# Editing a helical minibinder against a bacterial DUF1285 protein

The target, a bacterial DUF1285 domain-containing protein or one domain of it: MAEPSSPDRWGKIFLDKEGRWFHEGVEITHLRTLELFSRSVCRDADGGYWLQIGRERARIEVEDTPYMVREVSFHEAEVELKLNDGSSEILDPGTLWIGGGNVLYCNVKSEKLPARFLRPAYYQLVSQVEQDEDGYFLELGRKKFYLRDPSQDHALQPSLP

The starting minibinder, 79 residues long: MKSYFEALFEYLDLFELAKSGNPDLEDEIIEFAKDMKDFADEMGSPELREEVLNRLEYLGEIIESEEFDEIIEELKERQ

Predicted complex (target, then binder):
Amino acid sequence: MAEPSSPDRWGKIFLDKEGRWFHEGVEITHLRTLELFSRSVCRDADGGYWLQIGRERARIEVEDTPYMVREVSFHEAEVELKLNDGSSEILDPGTLWIGGGNVLYCNVKSEKLPARFLRPAYYQLVSQVEQDEDGYFLELGRKKFYLRDPSQDHALQPSLP
Amino acid sequence: MKSYFEALFEYLDLFELAKSGNPDLEDEIIEFAKDMKDFADEMGSPELREEVLNRLEYLGEIIESEEFDEIIEELKERQ
């Protein structure tokens, strides 16, 4: 049972910020393997990423986020996300934030895993984002959901430790 | 007993070499097919079995082997 924690057992498995997978520096182009890997990512308590397939797991390196938002659709007071693994889910607006270079992020998979918005999804969402003295926000169902900006997150932190 | 990741990465290596037109791989492809069939039979997953079949049939387009064809037929018969 000590063998599952060895990070180098299967060699280096790497996911770049554009959703490409590599094994030992060689890009994996086999489509069914790419789909399997993309939907098999999990994160351990220490923040490490793994592929979990059946009873087995392999450690991976992730450049930015394990998921990408490819498309955004607005439905009344909800936002639907299409992810790079082919699945769809409803955005939790409380997990939206802006990172460096105006990259939008959120959490997906029951808020467990980060996703970055690819360019088309970014523009779809930003078309509905507004700004006031407290920051950028998305209004859904008459509620304001401010996008977190770590450098300017004072509007959302009455007592953050 | 071969792990899933070991079998997967061995397949990906063979897949890339086969795409490059390397005909000297027949014995390695046959041995791989035997290992993948044993792995699929052990796991018992219909989804995994179908994945194994798809990968092996692609390799079968590259080599001509009665032994390989027999492995494919056995895999199809086991559901």

The target's site combines hydrophobic residues (W10, I13, I28, L36, F37, L51, I53) with polar and charged ones (H23, H30, R32, T33, R39, E56). The binder meets it mainly with helix 1, assisted by helix 3. All structures and outcomes here are computed, and none has been confirmed by measurement. Edits always refer to binder residues, and each design is compared with the running best, initially the starting sequence.

## 1. F5->G/R55->L/I62->Y

How does the binder respond to F5->G/R55->L/I62->Y? It ranks about the same, so the start remains the running best. F5 lies against target W10, L51, I53 and E56 through A58, whereas glycine only grazes W10 and E56. Leucine gives up binder R55's hydrogen bond to target T33, and position 62 makes no lasting contact either way. Opposing effects may be cancelling.

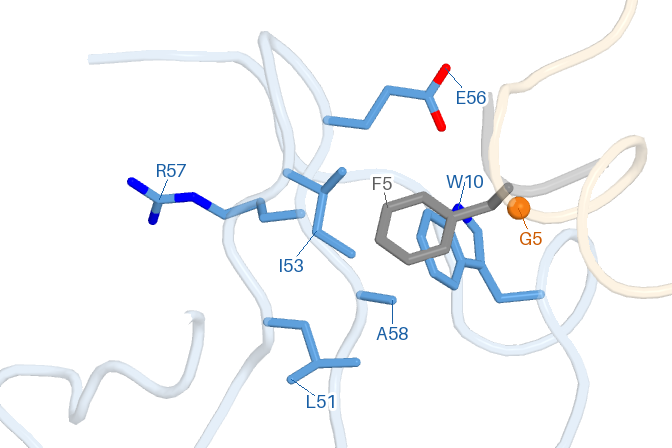
F5->G beside target W10, L51, I53 and E56, with the old side chain gray, the new one orange and target residues blue. The close-ups each come from a single predicted structure, whose polar contacts are dashed; the discussion ignores those that don't recur across predictions.

## 2. F9->H

What does F9->H do in helix 1? It ranks worse, and the model cannot place the binder reliably. F9 nestles among target W10, I13, H23 and F37. Histidine keeps a ring but is smaller and more polar, probably a poor match for these largely hydrophobic surroundings.

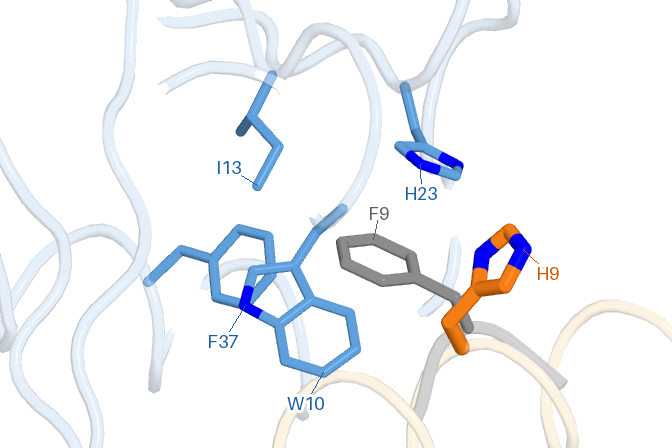
F9->H laid onto the earlier pose, with target W10, I13, H23 and F37.

## 3. F5->G

What happens with F5->G alone? The edit is predicted to be deleterious, leaving the binding mode uncertain. Glycine removes the ring spanning target W10, L51 and I53, and may also loosen helix 1. This suggests that another edit in design 1 offset the loss.

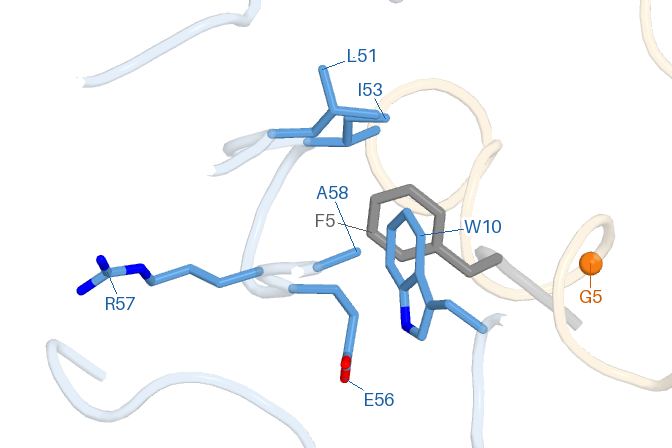
F5->G with target W10, L51, I53 and E56.

## 4. L8->M/F9->H/F15->G

How does L8->M/F9->H/F15->G fare? It ranks worse, with no dependable pose. The original residues line helix 1: L8 against target T33 and F37, F9 in its aromatic cluster, and F15 against target H30. F9->H is unfavorable by itself, so this design says little about the other edits.

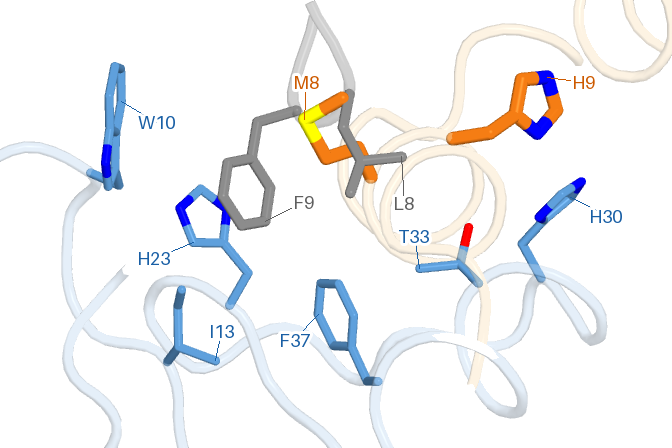
F9->H and L8->M laid onto the earlier pose, with target W10, H23, T33 and F37.

## 5. L8->R

What is the effect of L8->R? By the model, this design is less likely to bind, and its position on the target is unresolved. Leucine offers target T33 and F37 a compact nonpolar surface. Arginine would probably bring a long, charged side chain where it has little access to water.

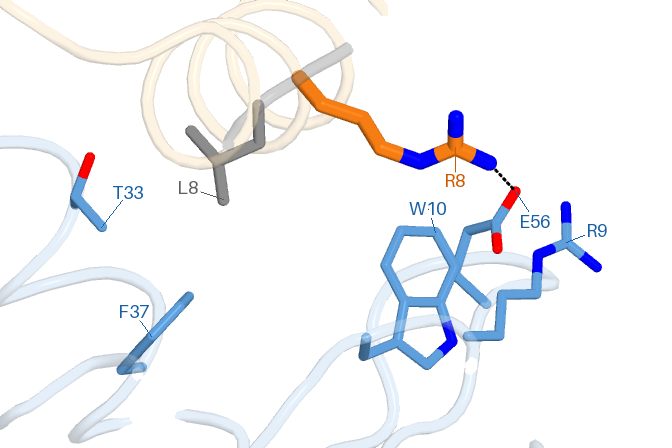
L8->R with target T33 and F37.

## 6. Y4->N/F15->Q/M43->Q

Where does Y4->N/F15->Q/M43->Q rank? It ranks worse and yields no trustworthy complex. Y4 rests on target L36 and I53, F15 covers target H30, and M43 in helix 2 only brushes the target's R55. Trading aromatic rings for amides plausibly costs packing, but no single edit can be blamed.

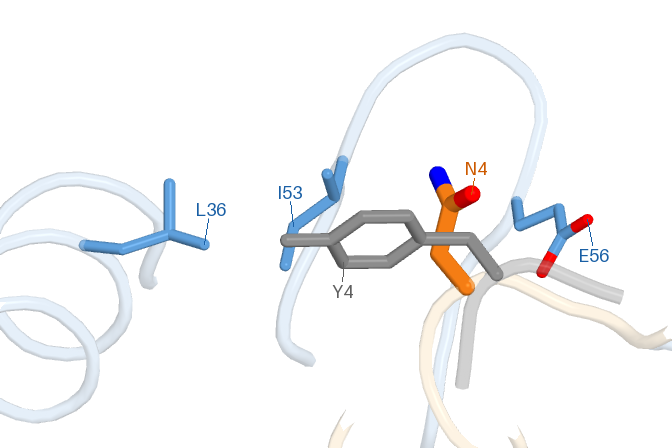
Y4->N laid onto the earlier pose, with target L36, I53 and E56.

## 7. L12->D

What follows from L12->D? It is predicted to destabilize the complex, and no clear pose emerges. L12 fits between target I28, H30 and T33. Aspartate is shorter, charged and less comfortable in a helix, so it probably fills this space poorly.

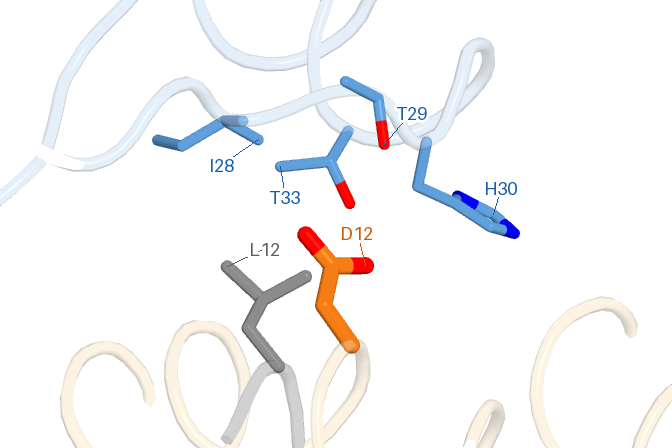
L12->D with target I28, H30 and T33.

## 8. Y11->Q

How does Y11->Q compare? It ranks worse, again without a reliable placement. Y11 joins binder L12 and F15 around target H30. Glutamine can form hydrogen bonds but lacks tyrosine's flat face, which may be what that histidine needs.

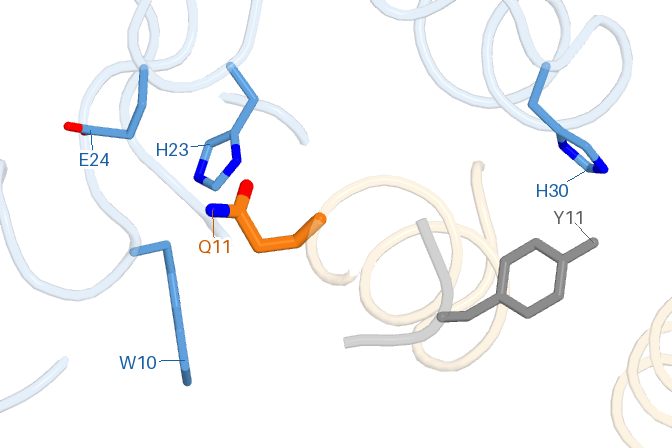
Y11->Q laid onto the earlier pose, with target H30, H23 and W10.

## 9. R55->M

What does R55->M do in helix 3? It ranks far better and becomes the running best. Arginine's hydrogen bond to target T33 disappears, and methionine makes no persistent target contact. Elsewhere, binder E6 gains a salt bridge to target R9 and Y4 packs against target E56, while L12 leaves target I28.

These contacts do not readily explain so large a gain. One possibility is that removing a positive charge near target R32 helps, which would also fit R55->L compensating in design 1.

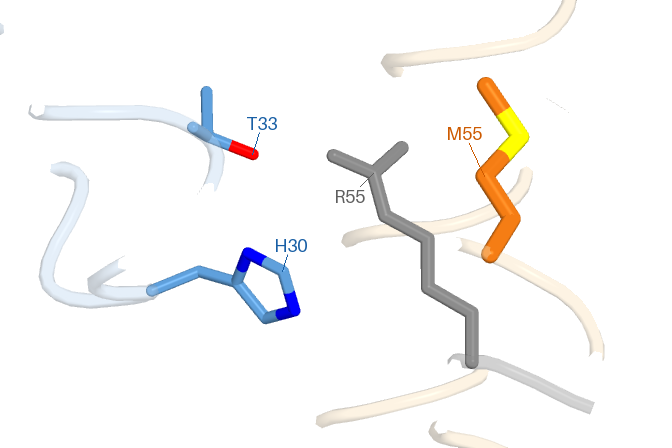
R55->M with target H30 and T33.

## 10. E6->F

How does E6->F affect the new running best? It is predicted to be deleterious. Phenylalanine still touches target W10 but gives up glutamate's packing and salt bridge with target R9. Binder Y4, L48 and Y58 also lose contacts, and new hydrogen bonds from S3 and K19 apparently fail to compensate.

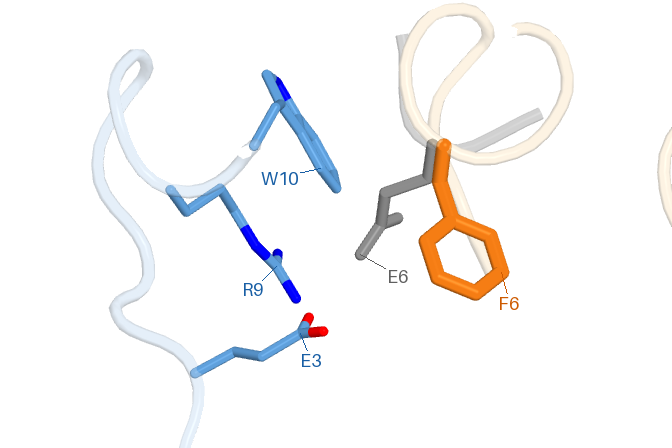
E6->F with target R9 and W10.

## 11. M43->W

What comes of M43->W in helix 2? The design ranks worse. Methionine merely skims target E56, and tryptophan does little more with target R55 and E56. Binder L12 regains target I28, but the E6 salt bridge and Y4's packing on target E56 vanish. The bulky ring may shift the binder without adding useful surface.

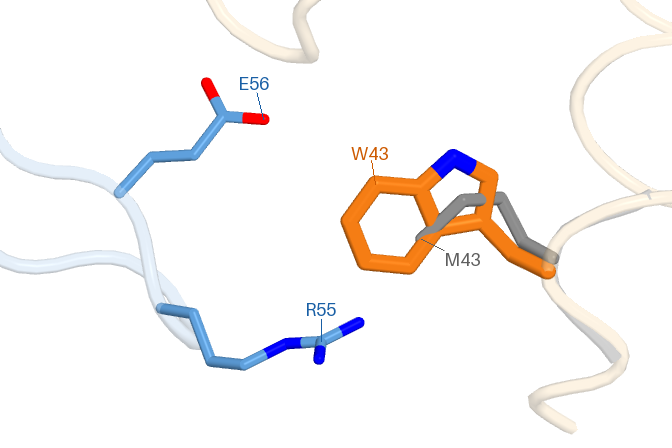
M43->W with target R55 and E56, the old binder laid onto the new pose.

## 12. N54->G/Y58->D/E66->D

What is the result of N54->G/Y58->D/E66->D? It ranks better, and all these edits join R55->M in the running best. In helix 3, N54 hardly reaches target R32, whereas glycine hydrogen-bonds to it through the backbone. D58 replaces tyrosine's packing on target H30 and R32 with a hydrogen bond and a salt bridge, respectively. Position 66 in helix 4 has no regular target contact before or after. Better polar pairing around R32 is a reasonable explanation, though no edit is isolated.

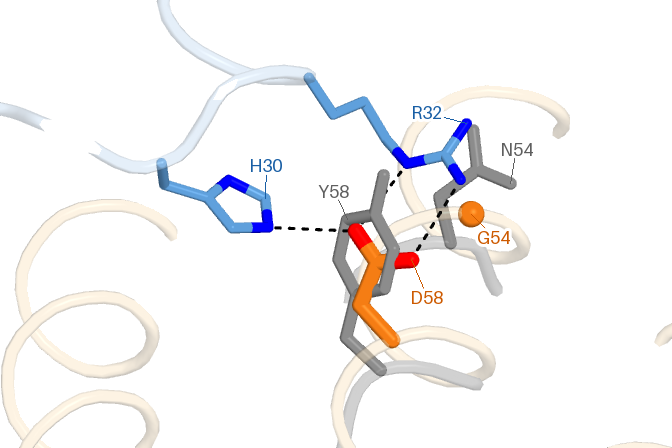
Y58->D and N54->G with target H30 and R32.

## 13. G54->E

What happens with G54->E in the binder? It is predicted to destabilize the complex. Glutamate forms a salt bridge with target R32, replacing glycine's backbone hydrogen bond. Meanwhile binder E51 slips off target L36, and Y4 off target E56. Binder D58 already pairs with R32, so another acid may add less than the close backbone approach does.

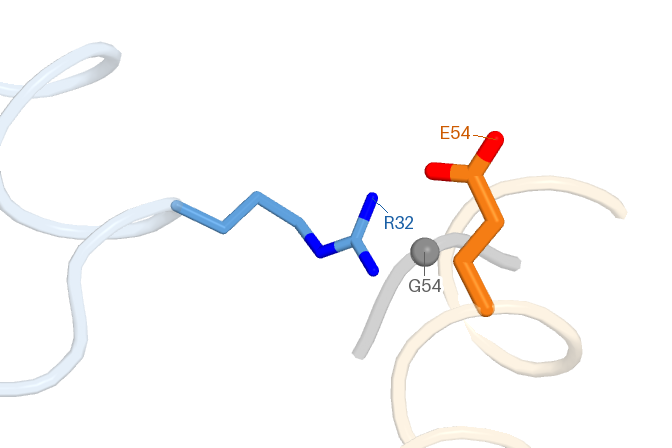
G54->E with target R32.

## 14. F15->S

How does the design fare with F15->S? It ranks far worse. Serine makes no lasting contact where phenylalanine covered target H30, and binder L12 and Y4 lose their packing on target T33 and E56, respectively. F15 seems to hold this end of helix 1 in place, consistent with designs 4 and 6, which also remove its ring.

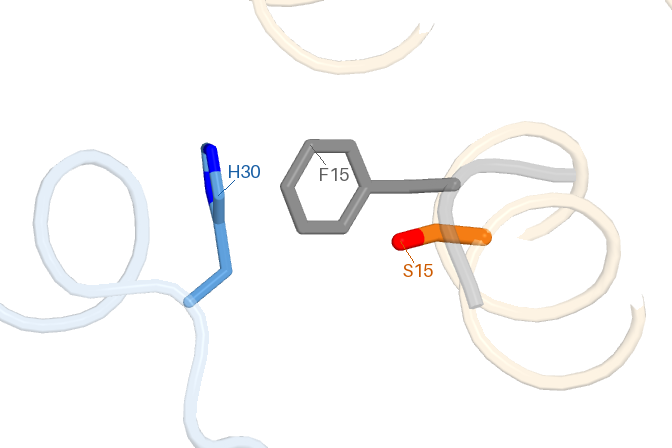
F15->S with target H30.

## 15. F5->R

What does F5->R do? By the model, it makes binding far less likely. Arginine gains a salt bridge to target E56 and a hydrogen bond to the backbone of target R9, but sits near R9's like charge. It keeps touching W10 while abandoning L51, I53, R57 and A58, and binder S3 and E6 lose W10. As with glycine, the missing hydrophobic packing is the likely cost.

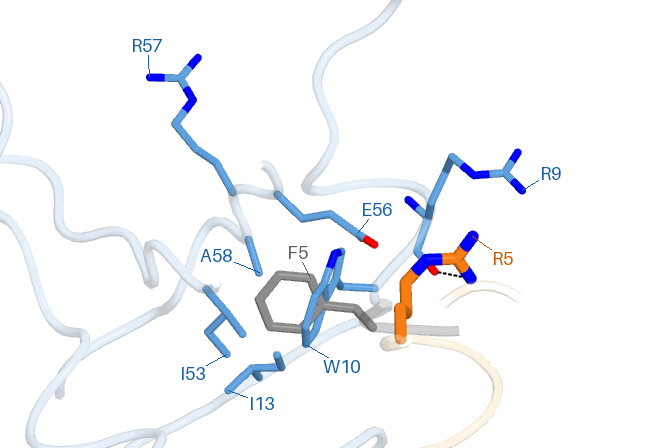
F5->R with target R9, W10, I53 and E56.

## 16. S3->T/F9->M/Y11->H

Where does S3->T/F9->M/Y11->H land? It ranks far worse. T3, in the loop before helix 1, trades target W10 for packing and a hydrogen bond with target E56. M9 retains target W10 and H23 but misses I13 and F37, and H11 loses tyrosine's packing and hydrogen bond with target H30. The effects cannot be separated, although designs 2 and 8 point toward positions 9 and 11.

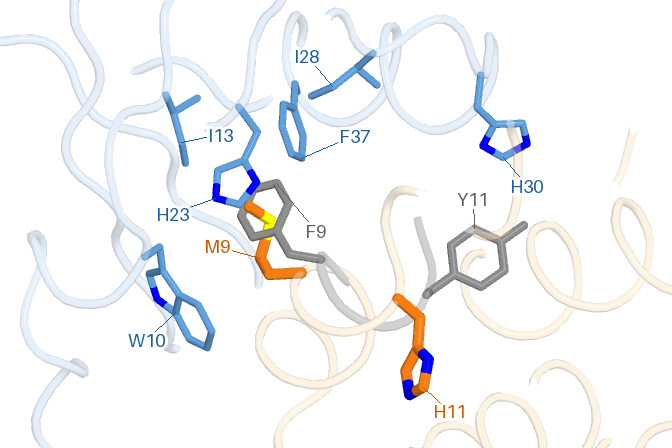
F9->M and Y11->H with target W10, I13, H23, H30 and F37.

## 17. Y4->F

What is the effect of Y4->F? It is predicted to be beneficial and becomes the running best. Tyrosine here packs against target I53 and E56. Phenylalanine keeps I53, reaches L36 and makes a backbone hydrogen bond to E56, while binder D58 adds packing on target H30. Dropping the hydroxyl may suit these nonpolar neighbors, although the starting design's tyrosine made the same contacts as F4.

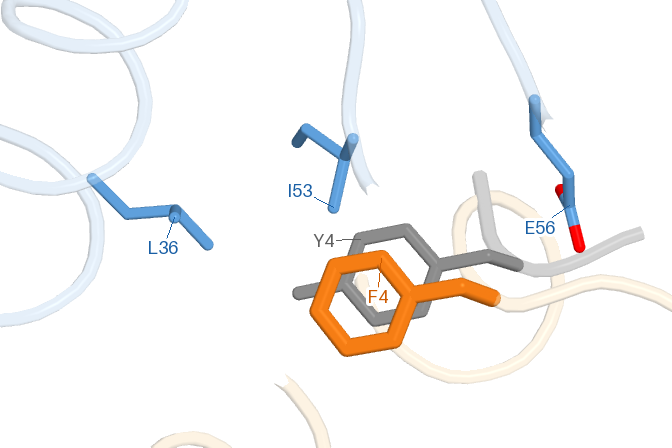
Y4->F with target L36, I53 and E56.

## What this target wants from a binder

Design 17 is the overall best, carrying Y4->F/N54->G/R55->M/Y58->D/E66->D. It ranks far better than the start, and its interface is predicted with confidence.

Its sequence: MKSFFEALFEYLDLFELAKSGNPDLEDEIIEFAKDMKDFADEMGSPELREEVLGMLEDLGEIIESDEFDEIIEELKERQ

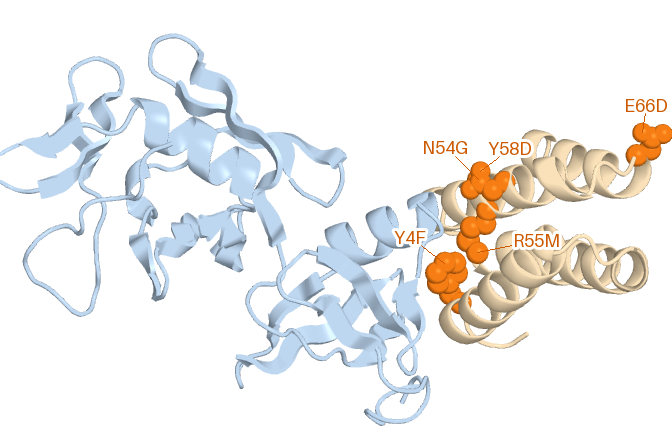
The final complex, with the target pale blue, the binder pale orange and side chains that differ from the start as orange spheres.

The predictions favor a hydrophobic, aromatic face on binder helix 1. F4 covers target L36 and I53, F5 spans W10, L51 and I53, and F9 sits among W10, I13, H23 and F37. Binder L8 and L12 supply aliphatic packing around target T33, while Y11 and F15 flank target H30. At the edge, binder position 6 does better as glutamate than as phenylalanine.

On helix 3, the predictions favor methionine over arginine at binder position 55, and G54 with D58 facing target R32, a pair introduced only together with E66->D. Binder L48 packs against target I53, and E51 pairs with target R39.

The modelled outcomes argue against small, more polar or charged replacements in helix 1's hydrophobic face, and against tryptophan at binder position 43. They also caution against valuing a salt bridge in isolation: F5->R and G54->E each gain one, lose other contacts and rank worse.